A binder for this site has to satisfy two kinds of chemistry at once: an exposed strand whose backbone needs hydrogen-bond partners, and a neighbouring helix that mixes greasy side chains with polar ones. The target was a DUF1843 domain-containing protein from Rhodobacterales, and the starting design was an 81-residue minibinder. Nothing was tested at the bench, so all structures and binding outcomes here are a model's predictions.

Target sequence: MALRLCLERIAPVRKDAPVQFALPEMSSAEDAAKAAASVLAAVSDGELTPSEGAHVMSLIETYRRTLELSELEARVIALEQGHAA

Starting binder: SPPEARLLAAEPIERDGERRATALVLDPDGDRQVGQIEFVTARSARAAVESIPGLSPAERRRMLRIFRRLLAGEPVDLAAQ

The predicted pose of the binder on its target:
Amino acid sequence: MALRLCLERIAPVRKDAPVQFALPEMSSAEDAAKAAASVLAAVSDGELTPSEGAHVMSLIETYRRTLELSELEARVIALEQGHAA
Amino acid sequence: SPPEARLLAAEPIERDGERRATALVLDPDGDRQVGQIEFVTARSARAAVESIPGLSPAERRRMLRIFRRLLAGEPVDLAAQ
């Protein structure tokens, strides 16, 4: 049986399937910025569509800002507490 | 203890006239981390949450609550959920 004759029905409209990719450790705002660069590379290589890449970039940037604010708050708290001892 | 999957970010989007949610999920897998982005409709929200391996029951409930609010057009602050 020739594989070319075993056609599967292809969905006429793309499905909203999860997009998976290797994710570097994102423990800091700088790490999140590096993750954003890897997403751009994946779009350039065709591993992500431009639309998928745009959504991932927006989500990573949102997370980066959250980490940045948490890091600043932690530094302020540590300065206020560490000098009292 | 093994690393757990968790929701890192979520945002509303509109596509083809339909409100959806998109979310970034960290899914630690073996010796490395795997990120995934989910595209969620009201019809698919429970199935999407149930399909993500490694979420605790509490995190699954939180994620479903977040998706439902985003899909309803409500503002969501993930830190407050």
């Amino acid at each position: 049986m020739a594989l070319r004759l075993c056609l599967e029905r292809i969905a006429p409209v793309r499905k909203d399937a999860p997009v998976q990719f290797a994710l570097p450790e994102m423990s800091s705002a700088e790490d999140a910025a590096k993750a954003a660069a890897s997403v751009l590379a994946a779009v350039s290589d065709g591993e992500l569509t431009p639309s998928e890449g745009a959504h991932v970039m927006s989500l990573i940037e949102t997370y980066r800002r959250t980490l940045e604010l948490s890091e600043l708050e932690a530094r302020v708290i540590a300065l206020e507490q560490g000098h009292a001892a | 203890s093994p690393p757990e999957a968790r929701l890192l970010a979520a945002e509303p989007i509109e596509r083809d006239g339909e409100r959806r949610a998109t979310a970034l999920v960290l899914d630690p897998d073996g010796d490395r981390q795997v990120g995934q982005i989910e595209f969620v409709t009201a019809r698919s929200a429970r199935a999407a949450v149930e399909s993500i391996p490694g979420l605790s029951p509490a995190e699954r409930r939180r994620m479903l609550r977040i998706f439902r609010r985003l899909l309803a057009g409500e503002p969501v602050d993930l830190a407050a959920q």

At the outset, the binder's third strand paired through G35 and I37 with the backbone of target F21 and V19, while its first strand lay across target H55, S58, L59 and Y63. Each candidate was compared with the parent, the best design up to that point, and every replacement was in the binder.

The first candidate, Q33->R/E38->M/F39->L, was expected to be a much weaker binder. In the parent, loop residue Q33 had bonded backbone to backbone with target L23, and third-strand E38 and F39 had rested on target P18 and H55. The candidate had no reliable placement, and the three replacements could not be judged separately.

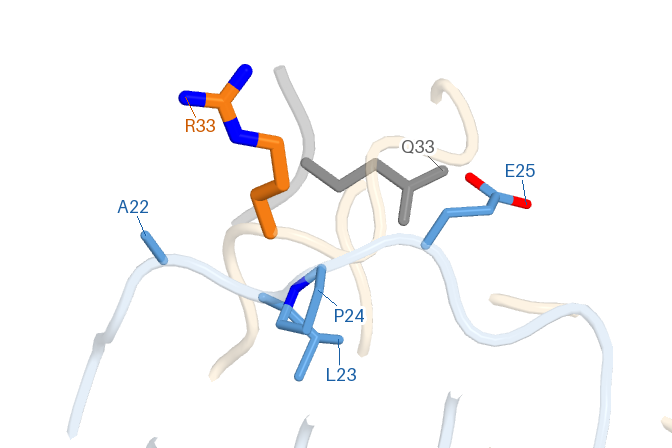
Q33->R near target L23, P24 and E25, with the old side chain gray, the new one orange and target residues blue. Only one of the repeated predictions is pictured each time, with dashes for its possible hydrogen bonds; some don't hold up in repeat predictions, and the text doesn't count them.

F39->Y alone gave what was expected to be a stronger binder. The ring stayed against target H55, added a hydrogen bond to it and reached target E52, although binder Q33 lost its backbone bond to target L23. A hydroxyl-bearing ring plausibly suited this polar patch better than plain phenylalanine. This became the parent.

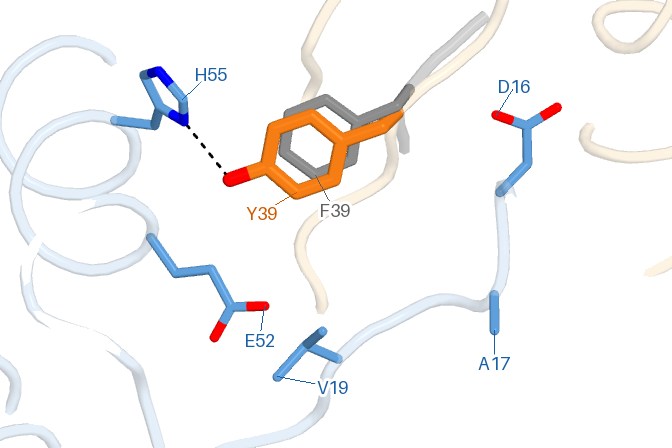
F39->Y with target V19, E52 and H55.

With A10->Y/L24->A/A58->D, predicted binding fell sharply. Second-strand L24 had nestled against target F21, L23 and L59, whereas A10 only grazed target L59 and A58 made no lasting contact. No dependable complex emerged. Shortening the leucine could have hollowed out a hydrophobic cluster, though its effect was not isolated.

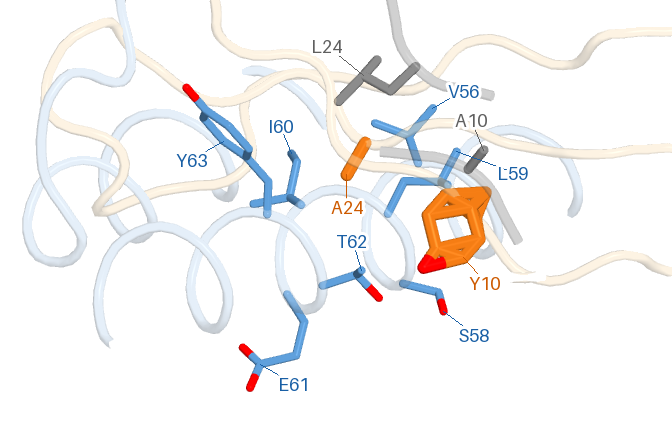
L24->A and A10->Y near target V56, L59 and Y63.

T22->I/Y39->L/A42->P was expected to bind far more weakly, and its position on the target was uncertain. Second-strand T22 had touched target L59. Leucine at 39 could not reproduce tyrosine's hydrogen bond to target H55, and proline might have disturbed the binder's first helix, where A42 sat without steady target contact.

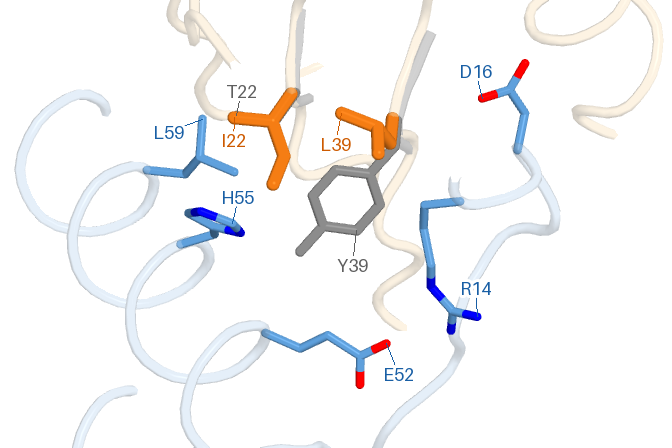
Y39->L and T22->I near target E52, H55 and L59.

A much weaker binder was also predicted for E11->L/R20->Y/Y39->S. First-strand E11 had hydrogen-bonded to target S58 and T62, which a leucine side chain cannot do, and serine removed the ring lying on target H55. Binder R20 had no persistent contact in this parent. Without a trustworthy pose, the cause stayed open.

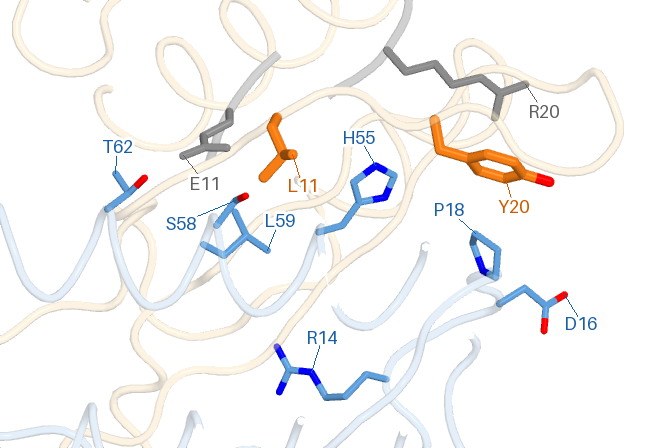
E11->L and R20->Y with target D16, H55, S58 and T62.

The next candidate, A9->S/I37->W/S44->Y, was expected to be far weaker and could not be placed reliably. A9 had sat against target L59 and T62, while helical S44 had no regular partner. I37 had paired with target V19 and lodged its side chain among V19, H55, V56 and L59, a space that tryptophan may have overfilled.

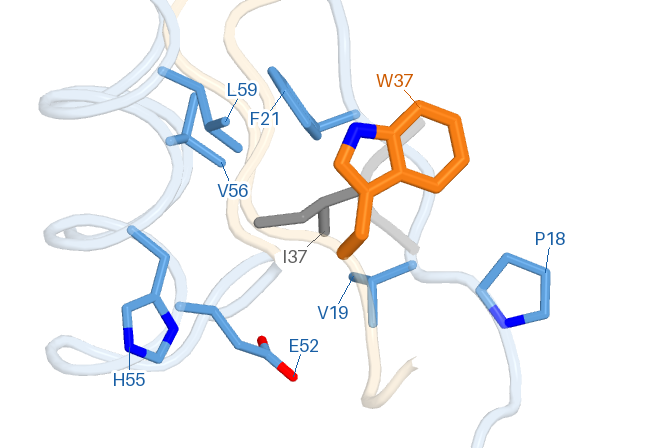
I37->W near target V19, F21, H55, V56 and L59.

Q33->R by itself was expected to make a much weaker binder. The glutamine had leaned on target E25, a seemingly natural partner for arginine, yet no credible binding arrangement was found. The contacts did not explain this.

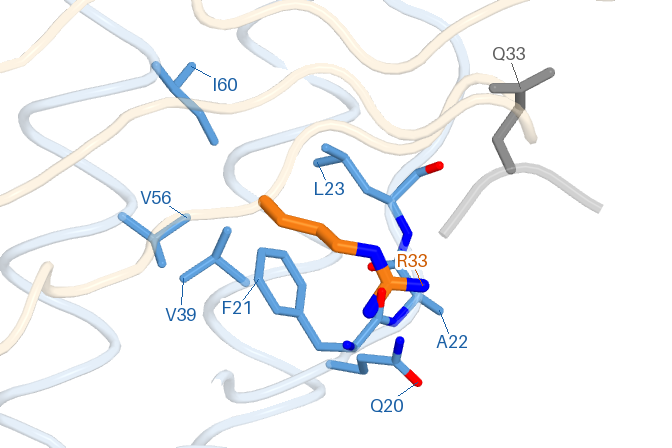
Q33->R near target Q20, F21, A22 and L23.

R15->L/Q33->R/E38->M was expected to be a stronger binder, and it replaced the parent. R33 formed a salt bridge with target E25, and M38 settled onto target P18, which the glutamate had only brushed. First-strand position 15 made no steady contact either way, and binder Q36 lost its hydrogen bond to target Q20. Methionine's nonpolar chain plausibly suited the proline ring, but no replacement could be credited alone. Since R33 had fared badly before, its effect apparently depended on the rest of the sequence.

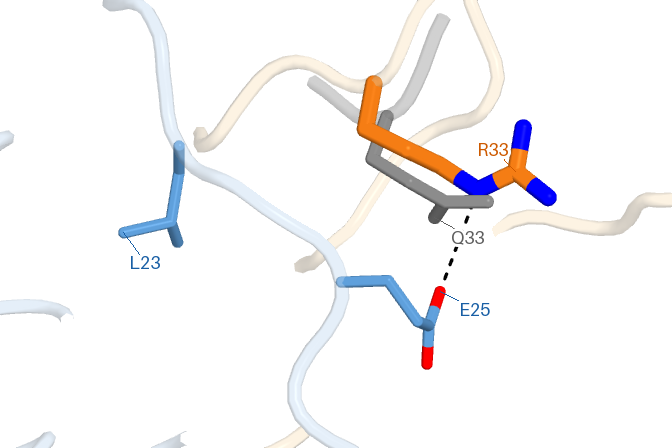
Q33->R with target L23 and E25.

L26->Q lowered the expected binding strength greatly. The second-strand leucine had lain against target L23 and E25, and with glutamine there was no convincing complex. This single replacement suggested that the position needed a nonpolar side chain to cover target L23.

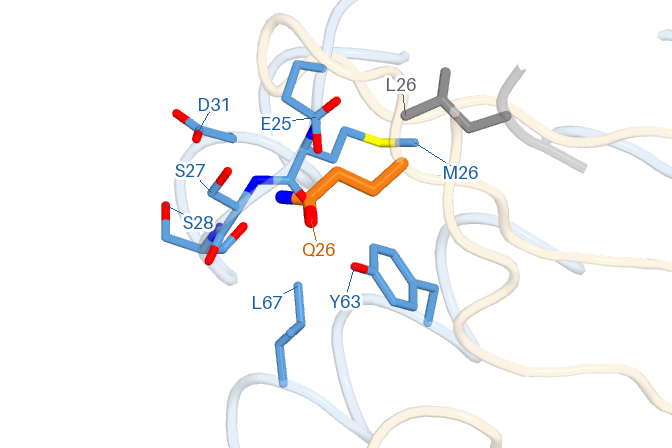
L26->Q near target E25, M26 and Y63.

A stronger binder was expected from R33->N, which was carried forward. Asparagine gave up the salt bridge but stayed in touch with target E25, and the backbone hydrogen bond to target L23 returned. Main-chain pairing here seemed to be worth more than an exposed charge pair.

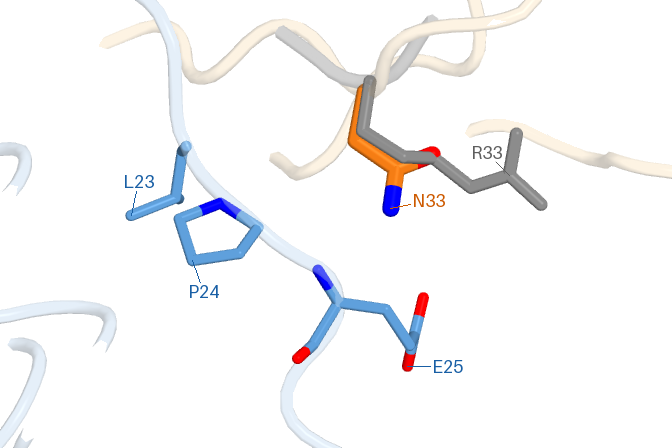
R33->N with target L23, P24 and E25.

A9->Q was expected to be a far weaker binder. Like the alanine, glutamine contacted target L59 and T62, but binder I37 lost its contact with L59. The longer, polar side chain may have wedged the first strand away from the target helix, although the contact changes were modest for so large a decline.

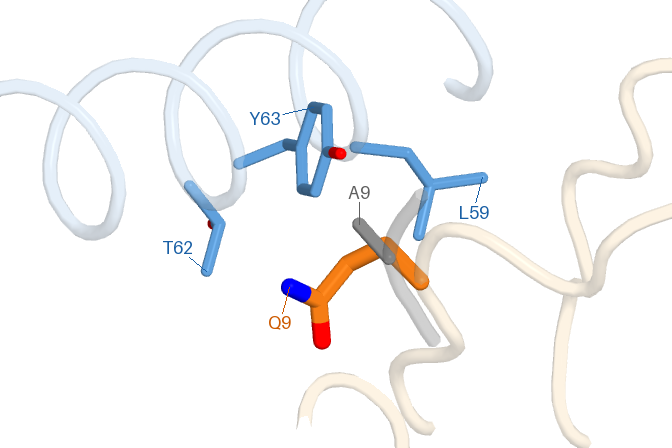
A9->Q with target L59, T62 and Y63.

For A23->V, the expectation was a weaker binder. Both residues at this second-strand position only skimmed target L59, while binder T22 lost contact with L59 and binder N33 with target E25. The branched side chain perhaps shifted its neighbours without adding useful surface.

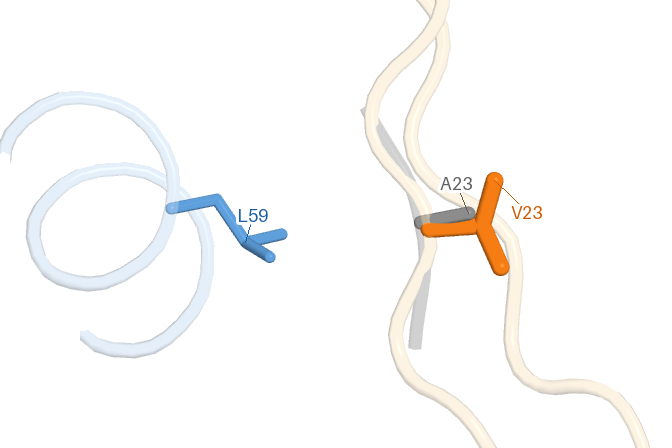
A23->V with target L59.

L26->F/N33->S/Q36->R was expected to be a stronger binder and became the parent. F26 kept the leucine's contacts with target L23 and E25 and added P24. S33 retained the backbone pairing with target L23 and made a further hydrogen bond to that backbone. R36 stayed against target P18 and Q20 and restored a hydrogen bond to Q20. Elsewhere, binder V34, I37 and I52 gained contacts with target F21, V19 and P18 respectively, while binder R6 lost a salt bridge to target E25 and I37 left target L59. A closer fit along the target's strand and loop probably helped, but the credit could not be divided.

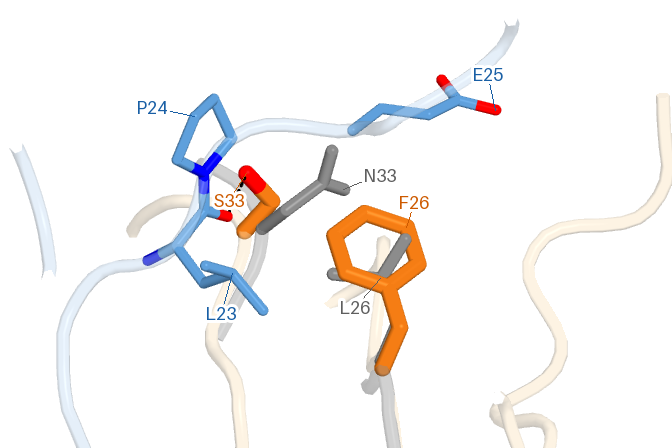
N33->S and L26->F with target L23, P24 and E25.

Expected binding was much weaker for L8->E/L24->F/F26->W, which had no well-defined pose. First-strand L8 had rested on target Y63, L24 had fitted among target F21, L23, V56 and L59, and F26 had covered the adjoining target loop. A charge on a nonpolar contact and larger rings in occupied spaces were all plausible causes.

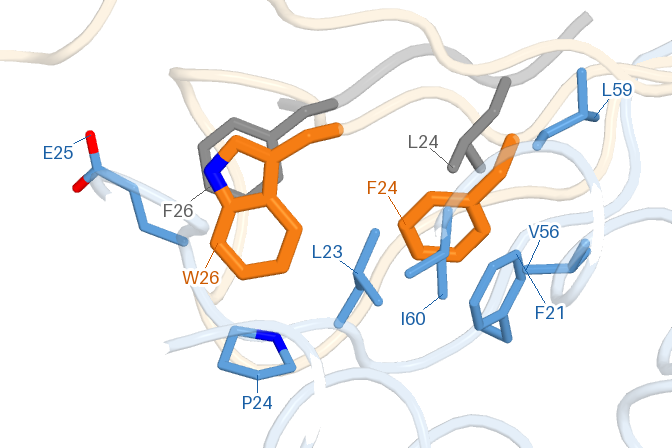
L24->F and F26->W near target F21, L23, P24, V56 and L59.

R6->M/L8->W/V34->T was expected to yield a far weaker binder, with no dependable placement. R6 had only glancing contacts with target E25, M26 and Y63, while L8 lay on Y63 and third-strand V34 on target Q20 and F21. Extra bulk at 8 or a hydroxyl beside target F21 might have been responsible.

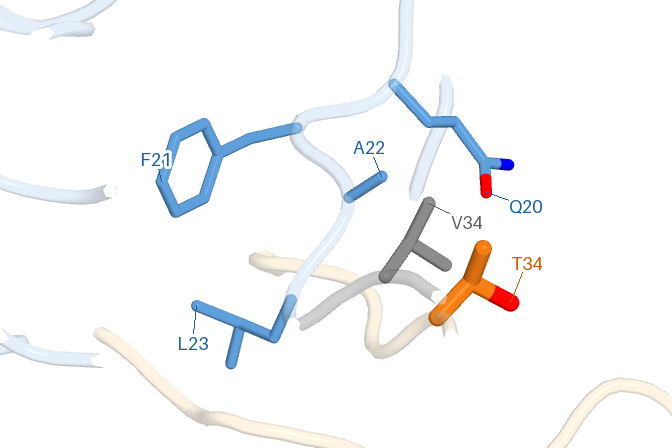
V34->T with target Q20, F21, A22 and L23.

T22->I on its own was expected to bind about as well as the parent, which was kept. Isoleucine held the contact with target L59 and added H55, but binder I13, L24 and V34 lost contacts with target H55, V56 and F21 respectively, so gains and losses seemed to cancel. This pointed toward Y39->L or A42->P in the earlier triple replacement, though that had a different parent.

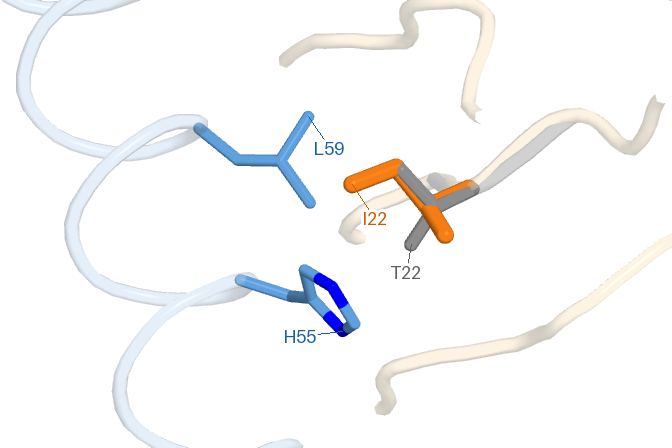
T22->I with target H55 and L59.

The best design overall carried R15->L/L26->F/Q33->S/Q36->R/E38->M/F39->Y relative to the start. It was expected to be a much stronger binder than the starting design, and its interface was modelled with confidence.

Final binder: SPPEARLLAAEPIELDGERRATALVFDPDGDRSVGRIMYVTARSARAAVESIPGLSPAERRRMLRIFRRLLAGEPVDLAAQ

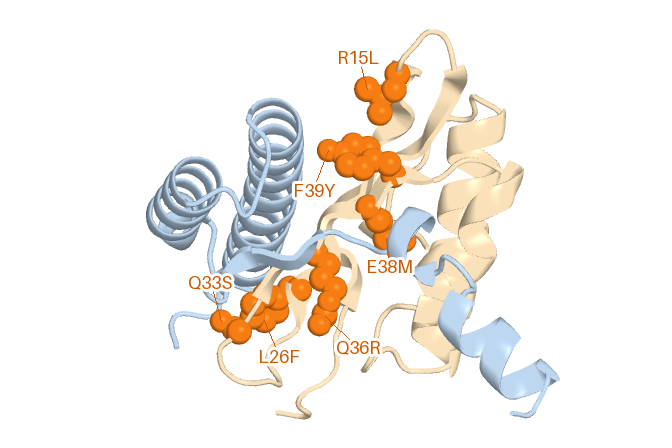
The whole final complex, with the target pale blue, the binder pale orange and side chains that differ from the start as orange spheres.

The predictions favor a binder that pairs with the backbone of target V19, F21 and L23 through binder positions 37, 35 and 33, with a short polar residue such as serine or asparagine at 33. Beside that pairing, they favor medium-sized aliphatic residues, binder L24 and I37, against target F21 and V56, with L24 also reaching L59. Binder position 26 did best with leucine or phenylalanine over target L23, and position 39 with a tyrosine hydrogen-bonded to target H55. The best design also kept L8 on target Y63, a small A9 on L59 and E11 bonded to S58 and T62, and placed R36 at target Q20 and M38 on P18, though of these only position 9 was varied alone.

The clearest things to avoid were glutamine at binder 9 or 26, valine at 23, and reliance on a salt bridge from 33 in place of backbone pairing. Resizing binder 24 or 37 and removing the ring at 39 also accompanied much weaker predicted binding, but only in combination with other replacements.